Q: The target is cytoglobin, a heme-binding globin, and the starting design is a 65-residue minibinder.

Target: MEKVPGAMETERRERSEELSEAERKAVQETWARVYANCEDVGVAILVRFFVNFPSAKQYFSQFQHMEDPVEMEQSTQLRKHARRVMGALNTVLENLHDPDKVSSVLALVGKAHALKHKVEPVYFKILSGVIVEVIAEEFADNFPAETQRAWAKVRSLIYTHVTAAYKEVGWGQQIPHATVPPATLPSSLP

Starting design: LLFLFIFFSDEEFDAFFEAFFKKILRIFKEKDENGESNEEFKKKMDKFLKEFEEDFEEKEKKKKQ

A model of the two together, with the target as the first chain:
Amino acid sequence: MEKVPGAMETERRERSEELSEAERKAVQETWARVYANCEDVGVAILVRFFVNFPSAKQYFSQFQHMEDPVEMEQSTQLRKHARRVMGALNTVLENLHDPDKVSSVLALVGKAHALKHKVEPVYFKILSGVIVEVIAEEFADNFPAETQRAWAKVRSLIYTHVTAAYKEVGWGQQIPHATVPPATLPSSLP
Amino acid sequence: LLFLFIFFSDEEFDAFFEAFFKKILRIFKEKDENGESNEEFKKKMDKFLKEFEEDFEEKEKKKKQ
Repeated sequence: MEKVPGAMETERRERSEELSEAERKAVQETWARVYANCEDVGVAILVRFFVNFPSAKQYFSQFQHMEDPVEMEQSTQLRKHARRVMGALNTVLENLHDPDKVSSVLALVGKAHALKHKVEPVYFKILSGVIVEVIAEEFADNFPAETQRAWAKVRSLIYTHVTAAYKEVGWGQQIPHATVPPATLPSSLP
Repeated sequence: LLFLFIFFSDEEFDAFFEAFFKKILRIFKEKDENGESNEEFKKKMDKFLKEFEEDFEEKEKKKKQ
């Protein structure tokens, strides 16, 4: 139990976003049950994301024209994308015990999105919120506050590493008027 | 890392991103199998992530030509 003021504060702050062993187990246990139906759950996540936050479709030319949730649910391209999202999240969650692996995967994710598509990083916060909502619904009444807090830490972990990767590749060093995102949707979590 | 395509699907870049995802998974496996220190792993991963940025920039320049 050591706290050294100053130079250690930055490192400790980053590590304070790490999950405890109990939090990791809570996330991994709920995730394992969800992952058994990963395509259906992933489709539900993306459909909810596009229905509730339609500005996100600006980054998905193949899905921009879809307004009907039934059409979205039946799209083979959307289902392929859902598998990608769920598989990537599974890679992160399988490695929660190793923060260096997690930070490395999320750095690649963040850099790819910042460099290729100029996606505003807040959309990672929005999508991860939708993910937790859908997961909680899959568990109905068995999603206790401890598990909810553990998933909130996963969301914070993802957002922190993605925004760090954005900063590393120069996102925000220009403050150009042309990069102001379309209307930002309200955050569903503080 | 299929996660790379959350907000955009671009078939031209799919193979590019998937190749780097497979490399990340191999580096993860090597850490576990070889008992690599965090320092050894971080050095390999820093080199890999720099390679990704350089290859991406090169691919973008060729696309613009």

How does the binder sit?

A: Its two helices lie across the target helix bearing K101, V105, L108 and K116, while its N-terminal loop reaches toward target F60, A88 and H113. All structures and binding outcomes here are computed, not measured. Each variant is compared with its parent, the best design so far.

Q: The I24V+F52L variant and the parent are predicted to bind about equally. True or false?

A: False; the variant is predicted to bind worse. Binder I24 rests on target S104, V105 and L108, whereas valine only grazes V105. Leucine at 52 keeps target L108 but loses K111 and A112, and the binder shifts. Both smaller side chains may cover the helix less well, though their effects can't be separated.

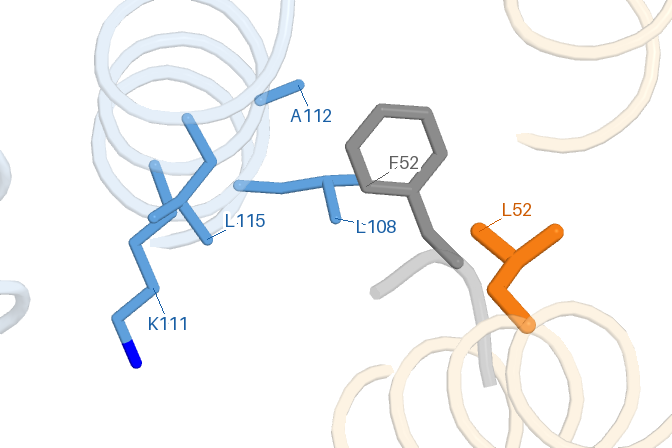
F52L beside target L108, K111, A112 and L115, with the old side chain gray, the new one orange and target residues blue. Each close-up shows one of several predicted models, with close polar atoms joined by dashes; a bond that most other predictions lack is treated as absent in the text.

Q: Would D32N make a stronger or a weaker candidate?

A: Far weaker, by prediction. Binder D32, in the first helix, forms a salt bridge with target K101, and the variant can't be placed reliably. Asparagine is similar in size but neutral, suggesting that the charge matters.

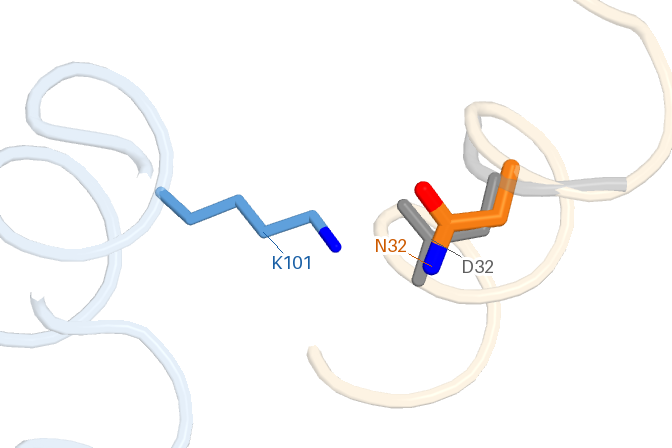
D32N near target K101, with the variant laid onto the parent's pose.

Q: Suppose F3Y+I6Y were present. Would this become a poorer binder?

A: No, a better one is predicted, and it becomes the parent. In the binder's loop, position 3 keeps target A88 and trades V109 for V85. Position 6 gives up packing on target V85 and backbone hydrogen bonds to H81 and H113, leaving only glancing contacts. Binder F17 moves from target K116 to L108. These changes don't clearly explain the gain.

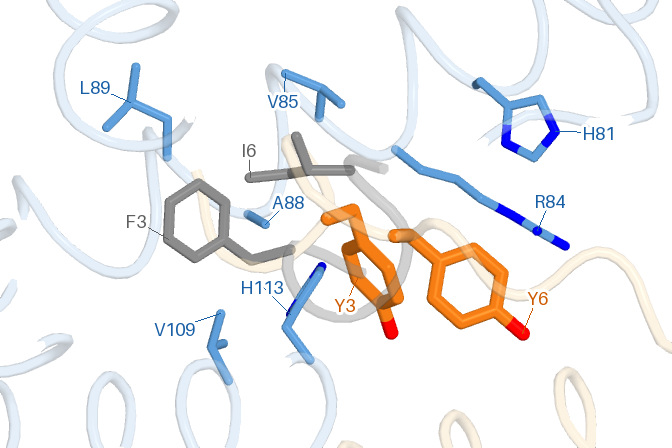
F3Y+I6Y among target H81, V85, A88, V109 and H113.

Q: How would you describe the impact of F5P?

A: Negligible in the predictions, so the parent stays. Binder F5 lies against target H113 and makes a backbone hydrogen bond to it, while proline holds no lasting contact. The binder shifts, bringing its F13, F20 and F21 against target H117, L108 and V105, respectively, which may compensate.

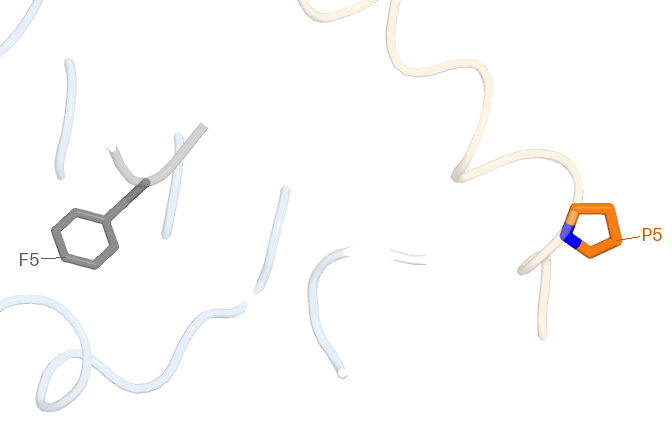
F5P, with the parent laid onto the new pose and no target residue near enough to draw.

Q: Is binding impaired by F28Q?

A: Yes, the predicted loss is large. Binder F28 sits against target K101 and V105, and with glutamine no dependable pose emerges. A polar amide probably suits the valine and the lysine's hydrocarbon stem poorly.

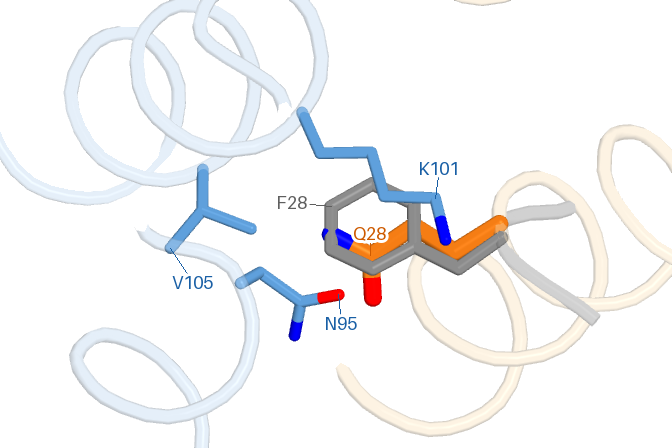
F28Q near target N95, K101 and V105, with the variant laid onto the parent's pose.

Q: F20M leaves binding about the same. True or false?

A: False; computed binding is worse. Methionine packs against target L108, which the ring only brushed, but binder F8 loses target H117 and binder L49 loses target A107. Those distant losses may outweigh the local gain.

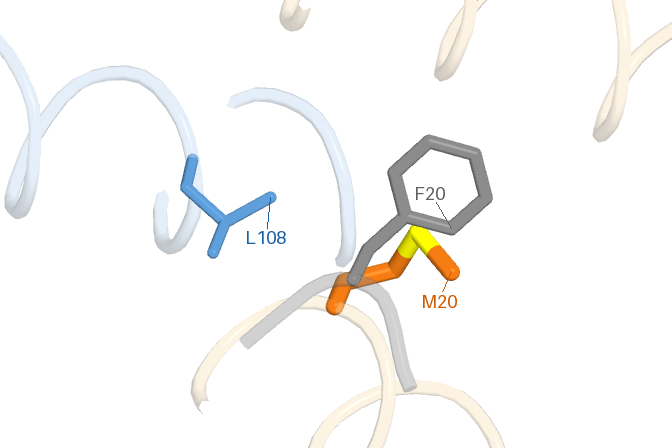
F20M beside target L108.

Q: Would L4F+F5L be a stronger or a weaker candidate?

A: Stronger, the predictions say, and both substitutions carry forward. The contacts don't show why: position 4 loses target L127, position 5 loses target H113, and neither new loop residue finds a steady partner in this model.

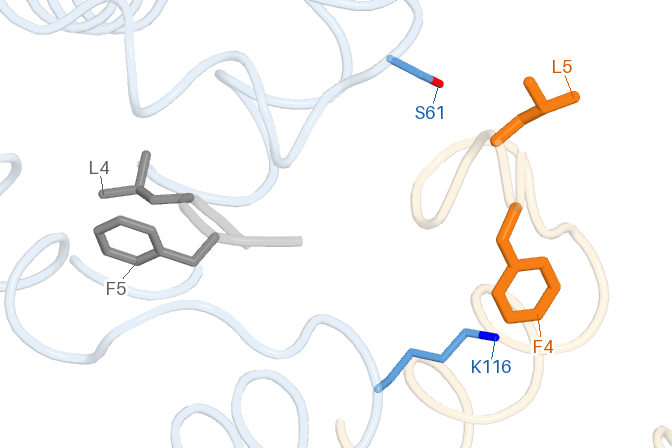
L4F+F5L with target S61 and K116, the parent laid onto the new pose.

Q: Suppose F13D+K42R were present. Would binding be poorer?

A: Yes, it is expected to be far poorer. Binder F13 lies on target K116 and H117, whereas aspartate scarcely reaches K116. Arginine at 42 preserves the salt bridge to target D100. The pose shifts, breaking bridges from binder D10 to target K116 and binder E18 to target R84. Losing the ring is a plausible cause, but neither substitution is isolated.

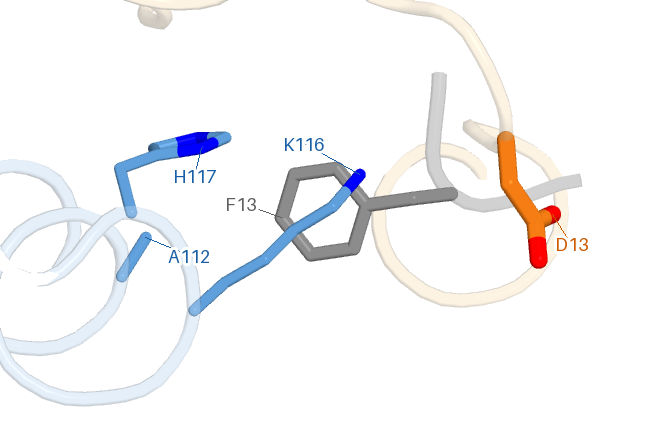
F13D beside target A112, K116 and H117.

Q: What is the impact of F8D?

A: Positive, by prediction, and this becomes the parent. Binder F8 leans on target F60, while aspartate instead hydrogen-bonds to target S61, including its backbone. A small polar acceptor seems to suit this spot. Binder Y3 also gains target R84 and binder L5 gains target F124, although binder E18 loses its bridge to R84.

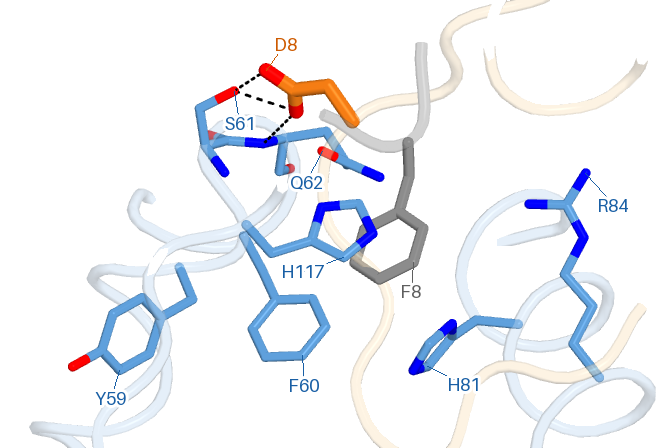
F8D among target Y59, F60, S61 and Q62.

Q: Is binding impaired by D14E+F28M?

A: No, predicted binding is preserved, and the parent stays. Glutamate at 14 keeps the salt bridge to target R84. Methionine at 28 retains target N95, K101 and V105, loses S104 and adds a backbone hydrogen bond to K101. Unlike glutamine, it is hydrophobic, which may let it stand in for the ring.

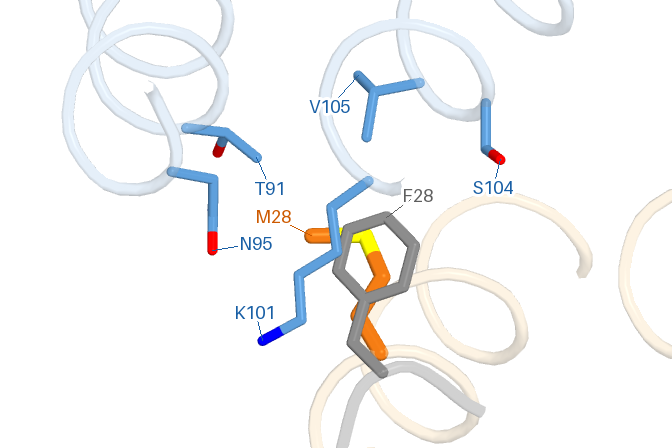
F28M beside target N95, K101, S104 and V105.

Q: The F4E+D32Y variant should bind about as well as the parent. True or false?

A: False; it is predicted to bind far worse, and its placement is uncertain. In the current parent, binder F4 nestles among target A88, L89, V109 and F124, a nonpolar setting unfriendly to glutamate. Tyrosine at 32 removes the charge that pairs with target K101. Either or both could be responsible.

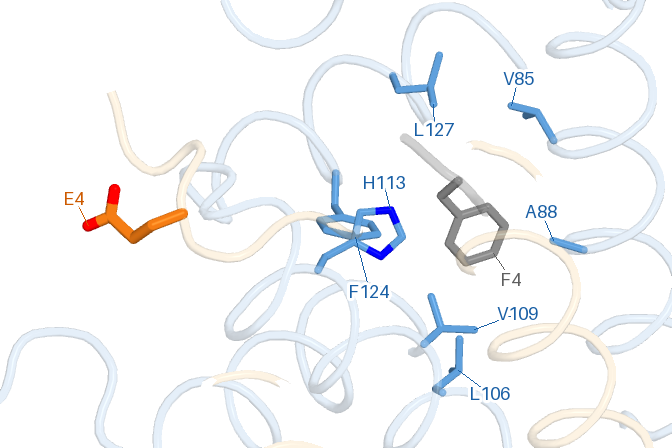
F4E near target A88, V109 and F124, with the variant laid onto the parent's pose.

Q: Would D14E alone be stronger or weaker?

A: Weaker, in the predictions. The longer side chain bridges to target K80 as well as R84, but despite other gains, binder L2, Y3 and L5 lose target A88, R84 and F124, respectively. The rearranged loop may cost more than the bridge provides. This also hints that F28M offsets a penalty in the earlier pair.

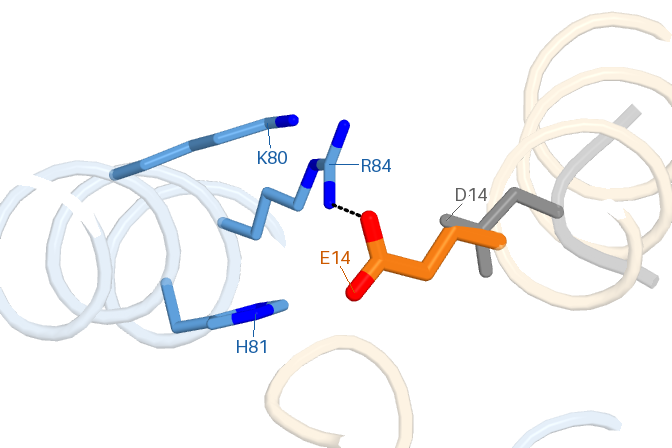
D14E beside target K80, H81 and R84.

Q: Suppose L2G were present. Would the binder be poorer?

A: No, it is modelled as about equally good, and the parent is kept. Binder L2 contacts target A88 and V109, while glycine merely skims V109. That side chain appears dispensable.

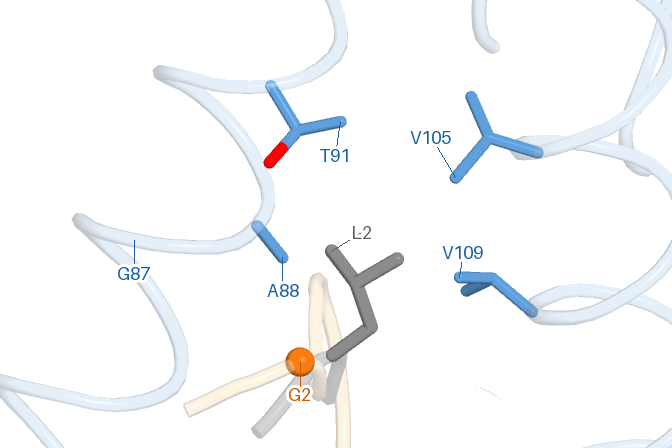
L2G near target A88, T91 and V109.

Q: How would you describe the impact of L5I+I24V?

A: Negative, as computed. Binder L5 now sits among target F49, F60, H113, V119, Y123 and F124. Isoleucine, branched nearer the backbone, packs only against H113, and the backbone hydrogen bond moves from target H113 to H117. Valine at 24 again loosens contact with target S104, V105 and L108. Both variants containing I24V fare worse, though it never appears alone.

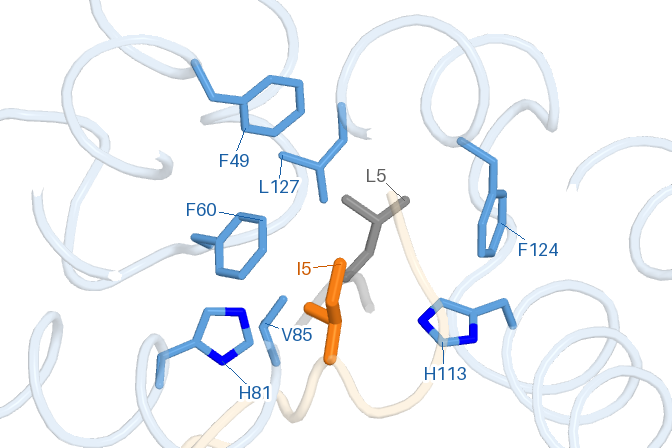
L5I among target F49, F60, H113 and F124.

Q: Is binding impaired by F21W?

A: Not at all; it is predicted to be enhanced, and W21 carries forward. This first-helix position keeps target T91 and V105 and now reaches A88. The larger ring probably covers the patch more fully, even though binder D14 loses its bridge to target R84.

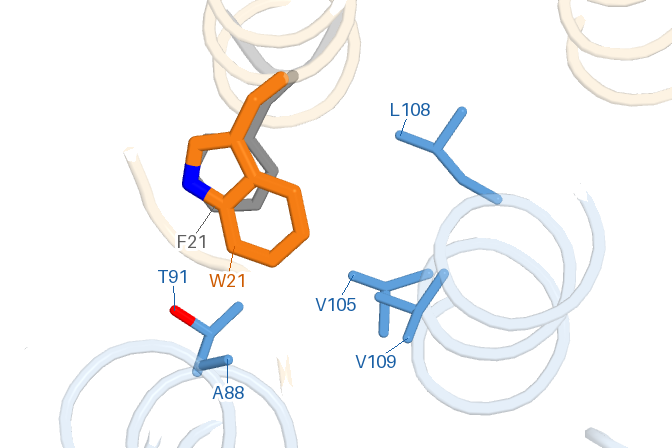
F21W beside target A88, T91 and V105.

Q: F48L and the parent should bind about equally. True or false?

A: False; the variant is expected to bind far worse. Binder F48, in the second helix, presses on target L108, and leucine makes no stable contact. Binder L5, D8 and I24 also lose contacts, so the ring may help seat the whole binder.

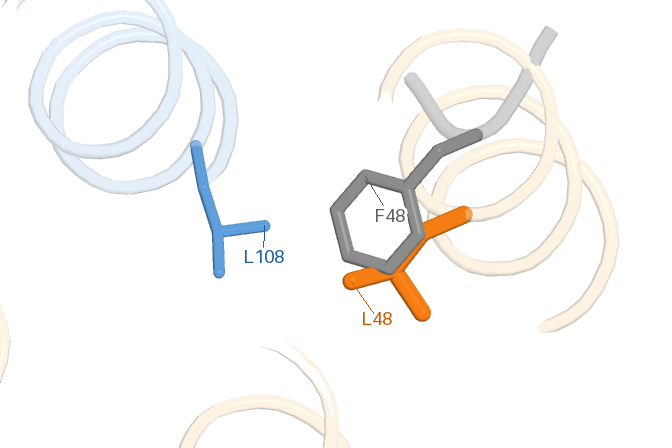
F48L beside target L108.

Q: Would L1G+F7I be a stronger or a weaker candidate?

A: Neither; it is predicted to be equivalent, so the parent stays. Position 1 only brushes the target either way. Binder F7 touches target Y59, F60, H113, H117 and V119, while isoleucine keeps just F60. The contacts don't explain why that loss is tolerated.

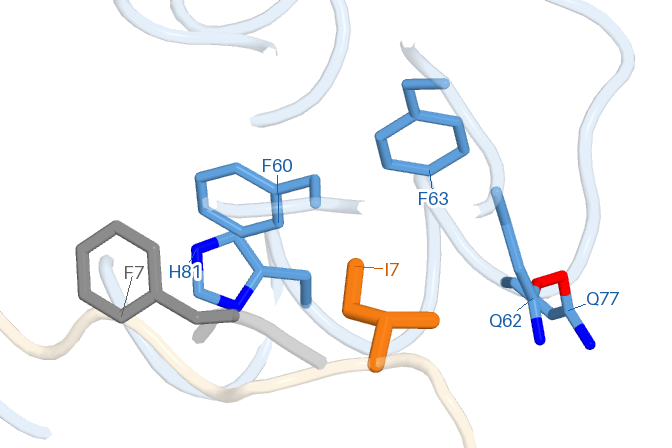
F7I near target F60, Q62 and H81, with the parent laid onto the new pose.

Q: Suppose D14E+F17Y were present. Would this be a poorer binder?

A: Yes, a poorer one is predicted. Binder F17 covers target L108 and A112, and neither new residue holds a contact. The binder shifts, and its D10 switches from target K116 to K80. Tyrosine's hydroxyl may suit that nonpolar patch badly, but D14E is unfavorable alone in an earlier parent, so the cause is uncertain.

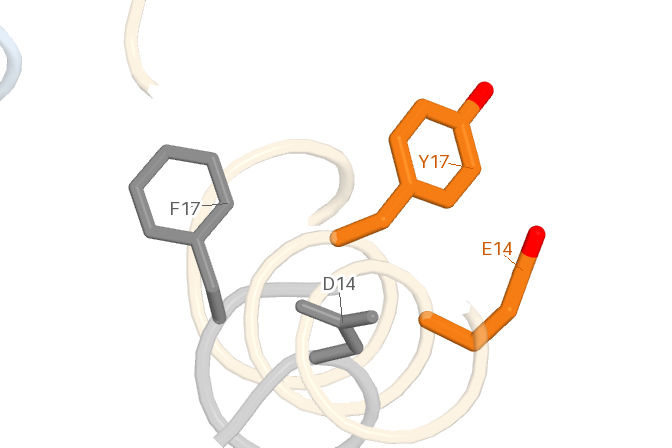
D14E+F17Y, with the parent laid onto the new pose and no target residue near enough to draw.

Q: Which design is best overall?

A: The one carrying F3Y+L4F+F5L+I6Y+F8D+F21W. It is predicted to bind far better than the starting design, with a confidently modelled interface.

Final design: LLYFLYFDSDEEFDAFFEAFWKKILRIFKEKDENGESNEEFKKKMDKFLKEFEEDFEEKEKKKKQ

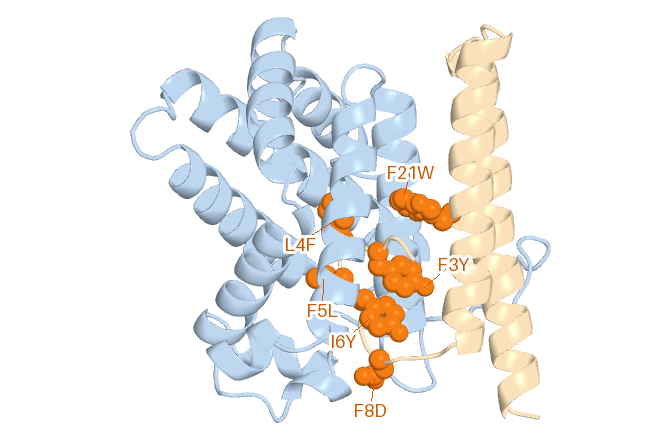
The final complex, with the target pale blue, the binder pale orange and side chains that differ from the start as orange spheres.

Q: What does this target want from a binder?

A: The predictions favor large hydrophobic side chains over target V105, L108 and A112, supplied by binder F17, I24, F28, F48 and F52, with W21 extending the cover to target A88. Methionine appears acceptable at 28. Around that core, they favor an acid at binder 32 facing target K101, and the best design keeps binder D10 and F13 against target K116. In the binder's loop, they favor F4 and L5 near target F124, the tyrosine pair at 3 and 6, and aspartate at 8 for target S61. Binder positions 1, 2 and 7 seem more forgiving.

The predictions argue most clearly against neutralizing binder D32, putting a polar amide at 28 or shrinking F48, and also against F20M and D14E alone. Paired substitutions cast less certain doubt on acids at 4 and 13, isoleucine at 5, tyrosine at 17, and smaller side chains at 24 and 52. An added contact is no guarantee of better predicted binding when packing elsewhere is lost.